Side-chain swaps in a minibinder against cofilin

Cofilin is a small actin-binding protein that severs actin filaments. The site considered here is a mostly helical stretch of its surface, where nonpolar side chains lie among lysines. The binder is an 81-residue helical minibinder. All structures and binding effects described here come from computation, and none has been measured.

Target sequence: MSSGVQPTQECLEKFQELKTGKKLTYVIYGLSEDKRSIVVLKASEDKDFDSFVAELPEKDCRWAVYDFEFTLPGGEGVRNKLCFIVWSPDDASVKNKMIFASSKEAIRRRLDGIHTEIQATDFSEITKDALFEKATRK

Starting binder: MKVSEEFIELVVDFLMLFYPEFDEREEVREFVRSLNFPRRIIMVLFNEVEKRMKTKKFRKKSKKERRRVRRLRRMLKRMLQ

The predicted pose of the binder on its target:
């Protein structure tokens, strides 16, 4: 067993709510205070992408799932893709960055239906353009 | 990825040299041994080592200490290839 850090049931419930419901736009996950669990820190219906980015701390790590809505090239209509976001900023403690890096699969493997992943260390890497490029690659 | 005992000790040395929260060697060793080392954590470590090697604090470390950090950097770089 890697780090032994495991997601709570709420993590899975909020993901399922986001995935199958029409209300949630994003869920943000982090470590519990004792760093033994992955927990939901926020679940939001706010469709403003800048509001989501504002939730990412400058000095701590997060995972997130964002239901990214975009128009296909050539105007072929609107699509939604679930984007898994790994937020590991340079100014986060090295201990937290190592725990987050080691624990990613514990949560990622529980989030079925994600085809797009972004890893970011600063806010310039979390933009609509970056998500669009990842969501339409392939 | 399975890592050598040498790698573990080099990581422990590095963490204790530069990060005040790592102040008891056996606890740090247990922490490092509790991790797996997928490419993601190798990249985190490499970036941290690169960052610290550019500081005045690094230049003030002993020759032995600097040599061990450089060895860790080389091992991390090889693992990322």

At the start, binder residues Leu15, Phe31, Leu35, Ile41 and Leu45 gather around cofilin's Met98, while binder residues Tyr19, Phe22 and Glu48 meet its Val94. Each step applies one or more swaps to the incumbent, the best design so far, and is judged against it. Swaps carry forward only when their variant becomes the incumbent.

Step 1 is p.Leu15Tyr, in helix 1, and the variant is a far poorer predicted binder. Leucine rests against cofilin's Val94 and Met98, whereas with tyrosine the binder cannot be placed reliably. A larger ring with a polar tip may fit badly against these nonpolar side chains. The starting design remains the incumbent.

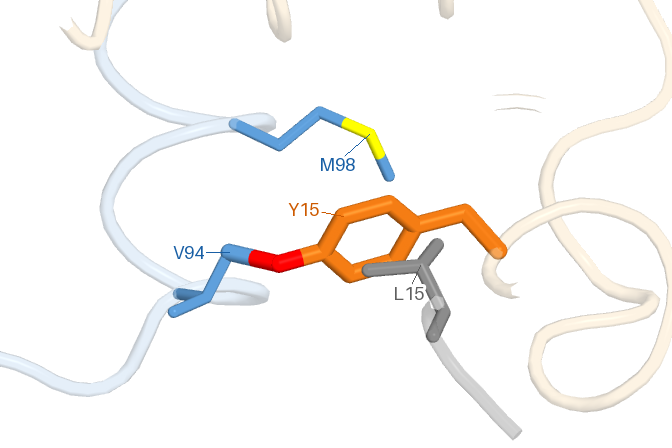
The p.Leu15Tyr swap, with the old side chain in gray, the new one in orange and cofilin's Val94 and Met98 in blue. The close-ups each come from a single predicted structure, whose polar contacts are dashed; the discussion ignores those that don't recur across predictions.

Step 2, p.Arg40Asp in helix 3, is predicted to bind far more tightly. Arginine forms a salt bridge with cofilin's Glu105 and a hydrogen bond to its Ala101 backbone, but also holds a positive charge close to its Lys104. Aspartate gives up those bonds, lies against Ala101 and Lys104, and forms a salt bridge with the lysine. Turning repulsion into attraction probably explains the gain. Elsewhere, binder Pro38 gains contact with target Ser102, and binder Asn36 loses a hydrogen bond to target Ser2. This variant becomes the incumbent.

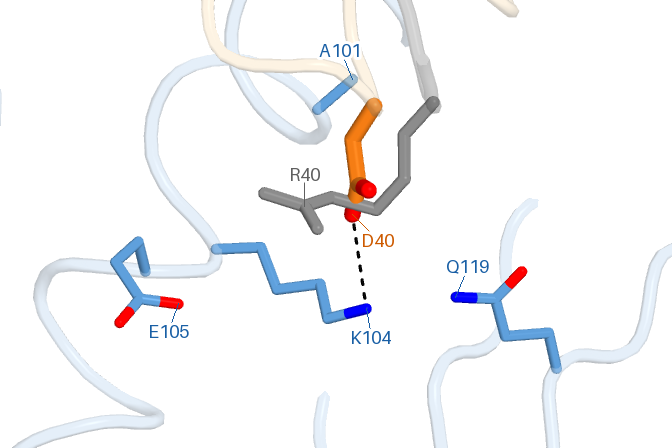
The p.Arg40Asp swap beside cofilin's Ala101, Lys104 and Glu105.

Step 3 combines p.Tyr19Phe, p.Asp40Phe and p.Glu48Gln, and is predicted to be strongly deleterious. In the incumbent, loop residue Tyr19 touches cofilin's Val94, while Asp40 and Glu48 of helix 3 pair with its Lys104 and Lys97. The variant has no dependable binding arrangement. Removing both negative charges is a plausible cause, though the swaps cannot be judged separately.

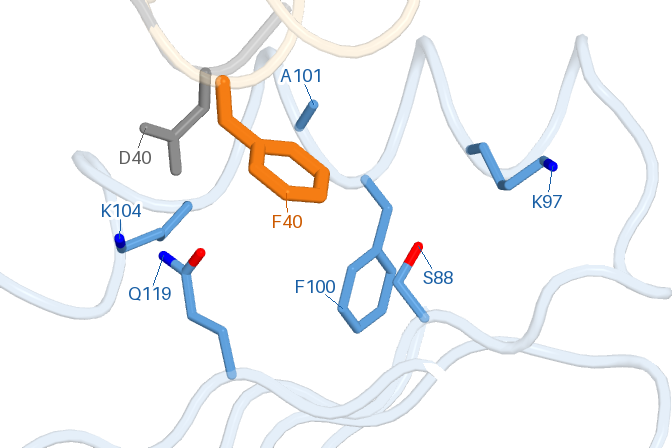
The p.Asp40Phe swap, overlaid on the incumbent's pose, near cofilin's Lys97, Ala101 and Lys104.

Step 4 pairs p.Leu45Trp with p.Glu48Val, both in helix 3, and gives a much poorer predicted binder. Leu45 contacts cofilin's Met98, and Glu48 touches its Val94 while pairing with its Lys97. No convincing complex emerges after the swaps. Tryptophan may crowd the methionine, and valine cannot form a salt bridge, so either could be responsible.

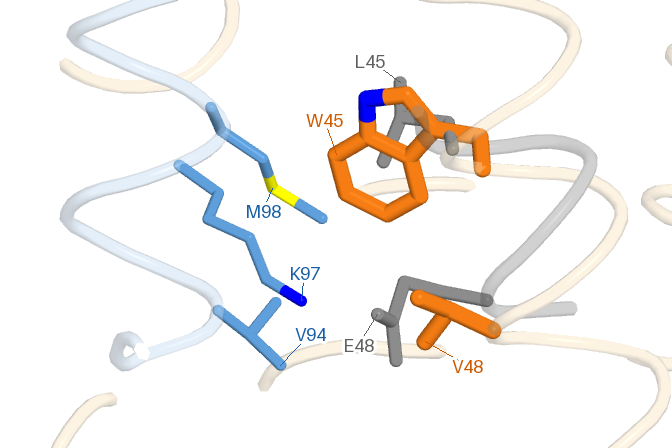
The p.Glu48Val and p.Leu45Trp swaps with cofilin's Val94, Lys97 and Met98.

With p.Pro38Ser, p.Asp40Ala and p.Ile41His, the step 5 variant is predicted to bind far more weakly. Loop residue Pro38 touches target Ser102, Asp40 pairs with target Lys104, and Ile41 in helix 3 covers target Met98 and Ala101. The variant's position on cofilin is uncertain. Losing the charge and putting a polar ring against a nonpolar patch are both reasonable suspects.

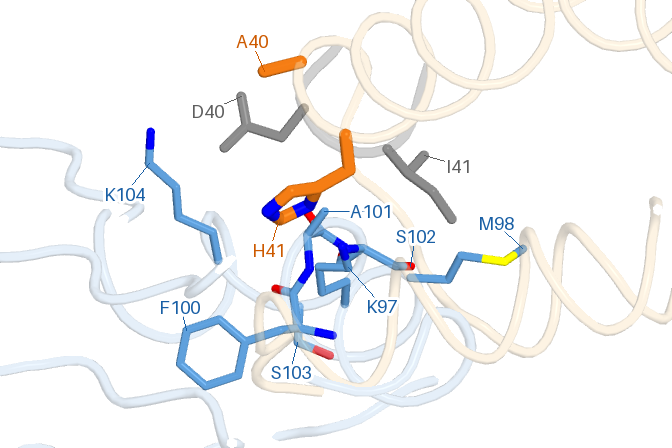
The p.Ile41His and p.Asp40Ala swaps, overlaid on the incumbent's pose, near cofilin's Met98, Ala101 and Lys104.

Step 6 brings together p.Val11Phe, p.Phe22Asp and p.Leu45Ala, a set predicted to be highly deleterious. Val11 in helix 1 only grazes cofilin's Met98, Leu45 sits against it, and loop residue Phe22 lies along cofilin's Lys95. The new contacts cannot be modelled with confidence. Although aspartate might seem to suit a lysine, the swaps at 22 and 45 both remove nonpolar surface, which may matter more.

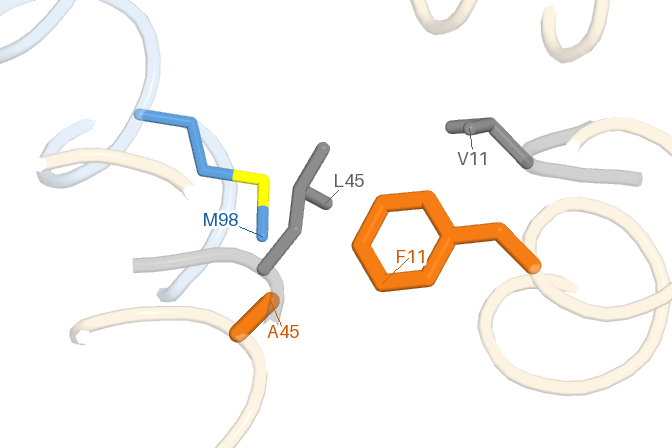
The p.Val11Phe and p.Leu45Ala swaps around cofilin's Met98.

Step 7, p.Leu35Tyr with p.Pro38Ala in the loop before helix 3, yields a poorer predicted binder. Tyrosine keeps leucine's contacts with cofilin's Met98 and Ser102 and adds its Ile99, while binder Leu15 picks up target Val94. However, alanine loses proline's contact with Ser102, the backbone of binder Asn36 no longer hydrogen-bonds to that serine, and binder Ile41 leaves target Ala101. The losses appear to outweigh the added packing.

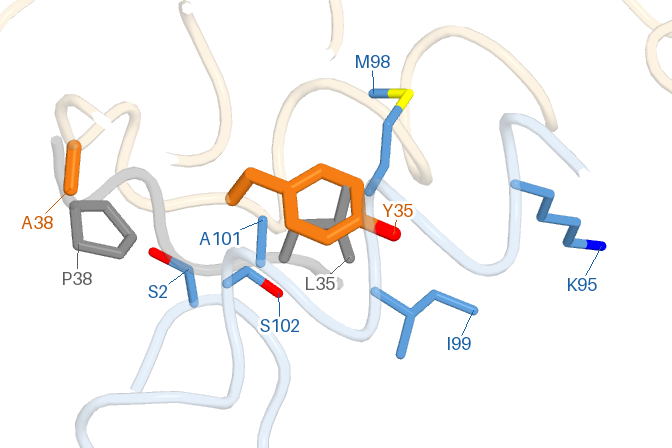
The p.Leu35Tyr and p.Pro38Ala swaps with cofilin's Met98, Ile99 and Ser102.

Step 8 is p.Phe22Tyr alone, and the variant is predicted to bind much more weakly. The ring's contact moves from cofilin's Lys95 to its Val94. Perhaps the added hydroxyl cannot be accommodated in the original position, but this small shift does not readily explain so large an effect.

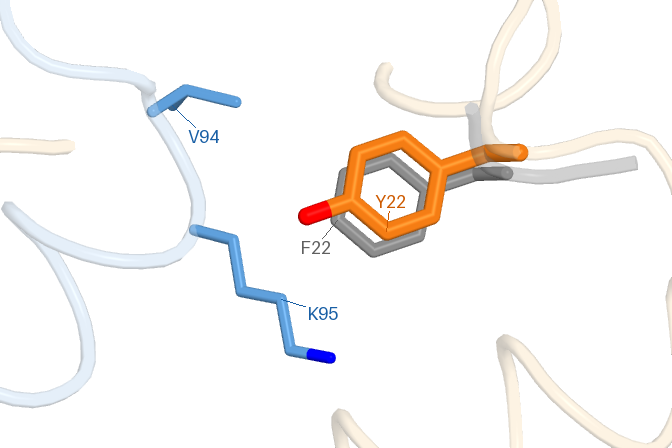
The p.Phe22Tyr swap beside cofilin's Val94 and Lys95.

In step 9, p.Tyr19Leu is predicted to be severely deleterious. Tyrosine leans on cofilin's Val94, and with leucine the binder finds no well-defined placement. Since leucine is also suited to nonpolar packing, the result suggests that the ring's reach, shape or hydroxyl matters here.

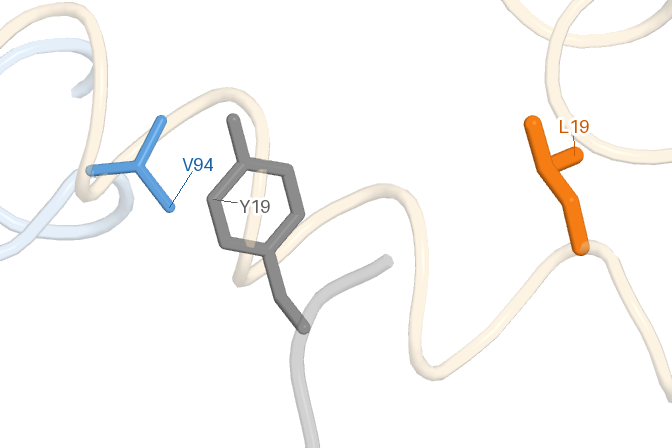
The p.Tyr19Leu swap, overlaid on the incumbent's pose, next to cofilin's Val94.

Step 10 joins p.Phe22Trp to p.Asp40Met and produces a far poorer predicted binder. Tryptophan still meets cofilin's Lys95, but methionine touches only its Ala101, so the salt bridge to its Lys104 disappears. Binder Leu15 also loses target Met98, and binder Asn36 and Pro38 lose their hydrogen bond and packing with target Ser102. The missing charge probably contributes, and the larger ring may too.

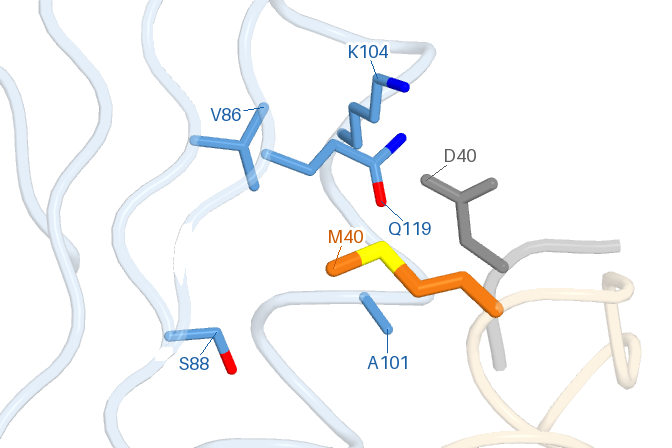
The p.Asp40Met swap near cofilin's Ala101, Lys104 and Gln119.

The step 11 variant, carrying p.Leu35Phe and p.Asp40Leu, is predicted to bind more weakly. Phenylalanine adds cofilin's Ile99 to the existing contacts with Met98 and Ser102, and binder Leu15 and Phe22 both gain target Val94. Leu40 still touches target Ala101 and Lys104 but cannot form the salt bridge, and the backbone hydrogen bond from binder Asn36 to Ser102 is lost. As in step 7, extra packing seems not to repay lost polar bonds.

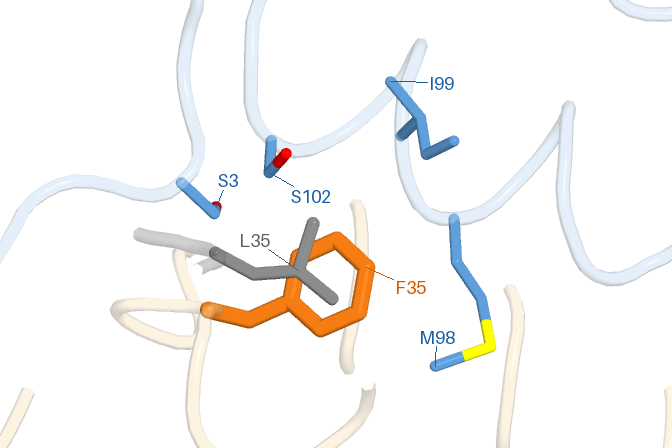
The p.Leu35Phe swap with cofilin's Met98, Ile99 and Ser102.

Step 12, p.Ile41Phe, is predicted to be roughly neutral. The ring retains isoleucine's contacts with cofilin's Met98 and Ala101 and reaches its Ser102. In exchange, binder Asp40 loses contact with Ala101 and binder Leu45 with Met98. The changes apparently cancel, and the incumbent keeps Ile41.

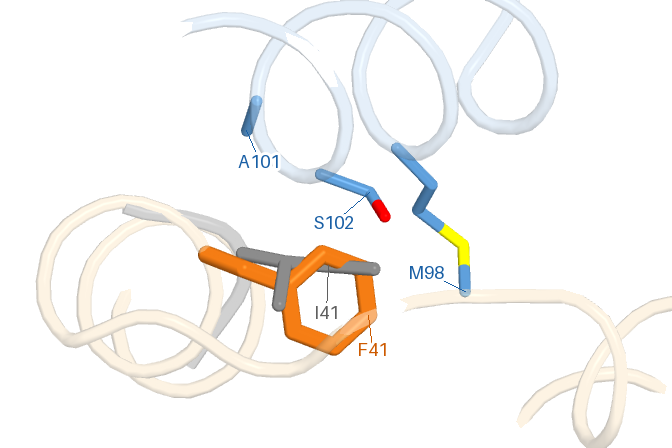
The p.Ile41Phe swap beside cofilin's Met98, Ala101 and Ser102.

Step 13 introduces p.Leu15Glu, and the result is a much poorer predicted binder. Leucine contacts cofilin's Met98 in the incumbent, while the glutamate variant has no trustworthy pose. Burying a charge against methionine would cost it its surrounding water without supplying a partner, which is a likely explanation.

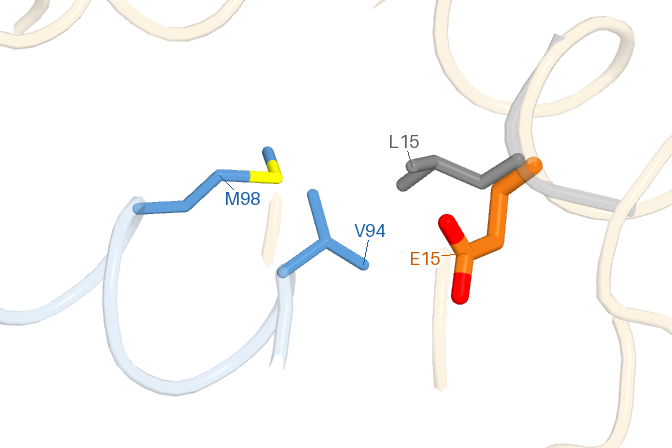
The p.Leu15Glu swap, overlaid on the incumbent's pose, near cofilin's Val94 and Met98.

Step 14 makes p.Leu15Phe at the same position and is predicted to be deleterious. Phenylalanine still touches cofilin's Met98, but binder Asn36 loses its backbone hydrogen bond to target Ser102, and binder Asp40 and Val44 lose contact with target Ala101 and Lys97, respectively. The ring may nudge the whole binder out of place. Together with tyrosine and glutamate, it suggests that this position prefers a nonpolar side chain of moderate size.

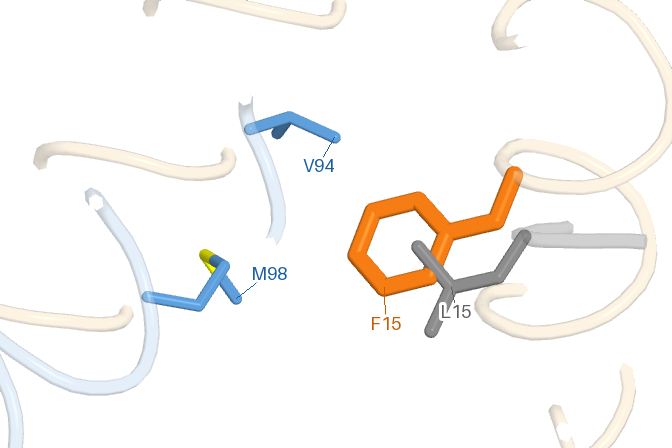
The p.Leu15Phe swap with cofilin's Val94 and Met98.

In step 15, p.Val11Asp, p.Tyr19Gln and p.Asp40Pro give a variant predicted to bind far more weakly. The original residues respectively brush cofilin's Met98, rest on its Val94 and pair with its Lys104, and their replacements yield no reliable complex. A charge near methionine, a missing ring, a lost salt bridge and proline's constraint on the helix could each contribute.

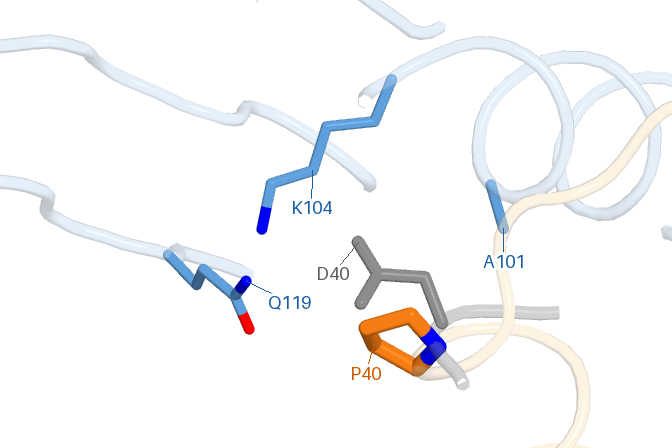
The p.Asp40Pro swap, overlaid on the incumbent's pose, near cofilin's Ala101, Lys104 and Gln119.

Step 16 combines two loop swaps, p.Asp23Asn and p.Pro38Ser, and the variant is a better predicted binder. Position 23 makes no consistent contact with cofilin before or after. Serine gives up proline's contact with target Ser102 and only skims target Ala101, while binder Asn36 gains packing against Ser102. These contacts do not clearly explain the improvement, and neither swap can take sole credit. Both pass into the new incumbent. Ser38 also appears in step 5, a reminder that a group's outcome need not describe each member.

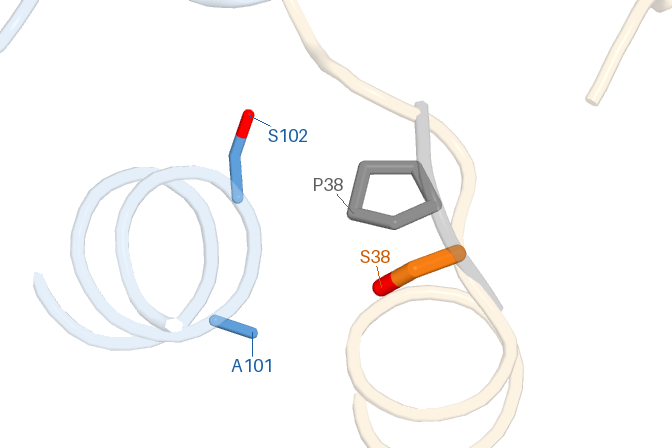
The p.Pro38Ser swap beside cofilin's Ala101 and Ser102.

Step 17 applies p.Arg33Lys, p.Asn36Lys and p.Ile41Leu, which together are predicted to be beneficial. Arg33 in helix 2 has only marginal contact with cofilin's Met1, and Lys33 has no steady partner. Lys36 keeps the backbone hydrogen bond to target Ser102 but drops asparagine's backbone bond to target Met1 and its packing against target Ser2 and Ser102. Leu41 covers cofilin's Met98 and Ala101 just as isoleucine does. The contacts offer no obvious reason for the gain. The variant becomes the incumbent with all three swaps.

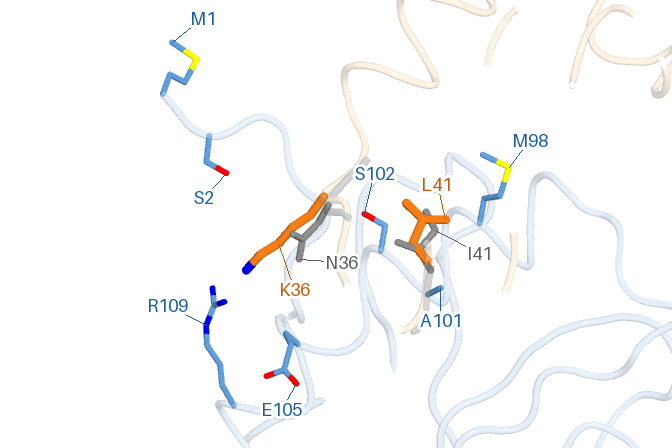
The p.Asn36Lys and p.Ile41Leu swaps with cofilin's Met1, Ser2, Met98, Ala101 and Ser102.

Step 18, p.Glu21Leu with p.Asp40Glu, gives a far poorer predicted binder. Loop residue Glu21 lies at the fringe of cofilin's Val94, and Asp40 pairs with its Lys104. The variant cannot be positioned with confidence. Glutamate keeps the charge at 40, so its extra length may spoil the fit, but the swap at 21 could equally be responsible. The incumbent stands.

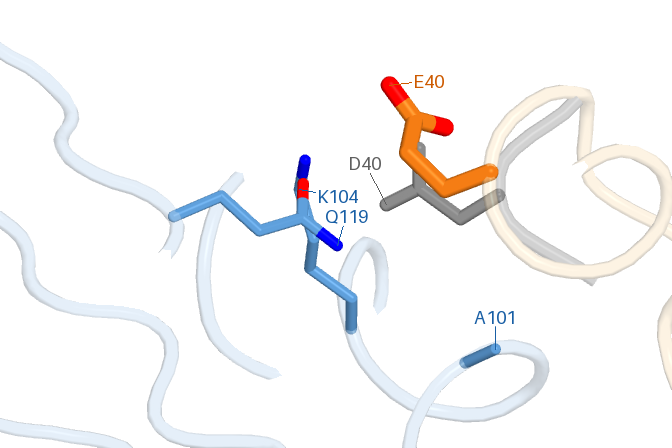
The p.Asp40Glu swap, overlaid on the incumbent's pose, near cofilin's Ala101, Lys104 and Gln119.

The best design overall is the step 17 variant, a far better predicted binder than the start, with a confidently modelled interface. It carries p.Asp23Asn, p.Arg33Lys, p.Asn36Lys, p.Pro38Ser, p.Arg40Asp and p.Ile41Leu.

Final binder: MKVSEEFIELVVDFLMLFYPEFNEREEVREFVKSLKFSRDLIMVLFNEVEKRMKTKKFRKKSKKERRRVRRLRRMLKRMLQ

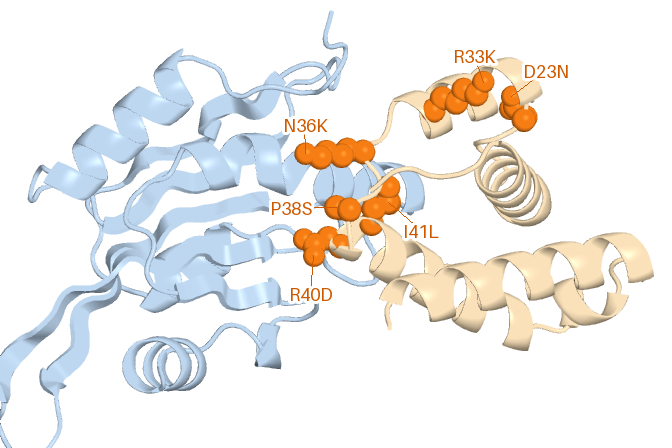
The final complex, with cofilin in pale blue, the binder in pale orange and side chains that differ from the start as orange spheres.

The predictions favor a binder that surrounds cofilin's Met98 with nonpolar side chains, here Leu15, Phe31, Leu35, Leu41 and Leu45. Leucine fares best among the residues tried at binder position 15, whereas position 41 accepts isoleucine, leucine or phenylalanine. Beside this core, the favored aromatic residues are Tyr19 against cofilin's Val94 and Phe22 along its Lys95.

Around that packing, the predictions favor acids facing the target's lysines. The clearest case is binder Asp40 opposite Lys104. Binder Glu48 pairs with Lys97, though no step isolates its contribution. In the binder's loop, the backbone at position 36 hydrogen-bonds to cofilin's Ser102, and in the final model Ser38 hydrogen-bonds to the backbone of its Ala101.

The predictions argue against a positive or uncharged residue at binder position 40, a charge or ring at 15, leucine at 19 and tyrosine at 22. They also disfavor variants that gain packing at the expense of the Lys104 salt bridge or the Ser102 hydrogen bond on cofilin.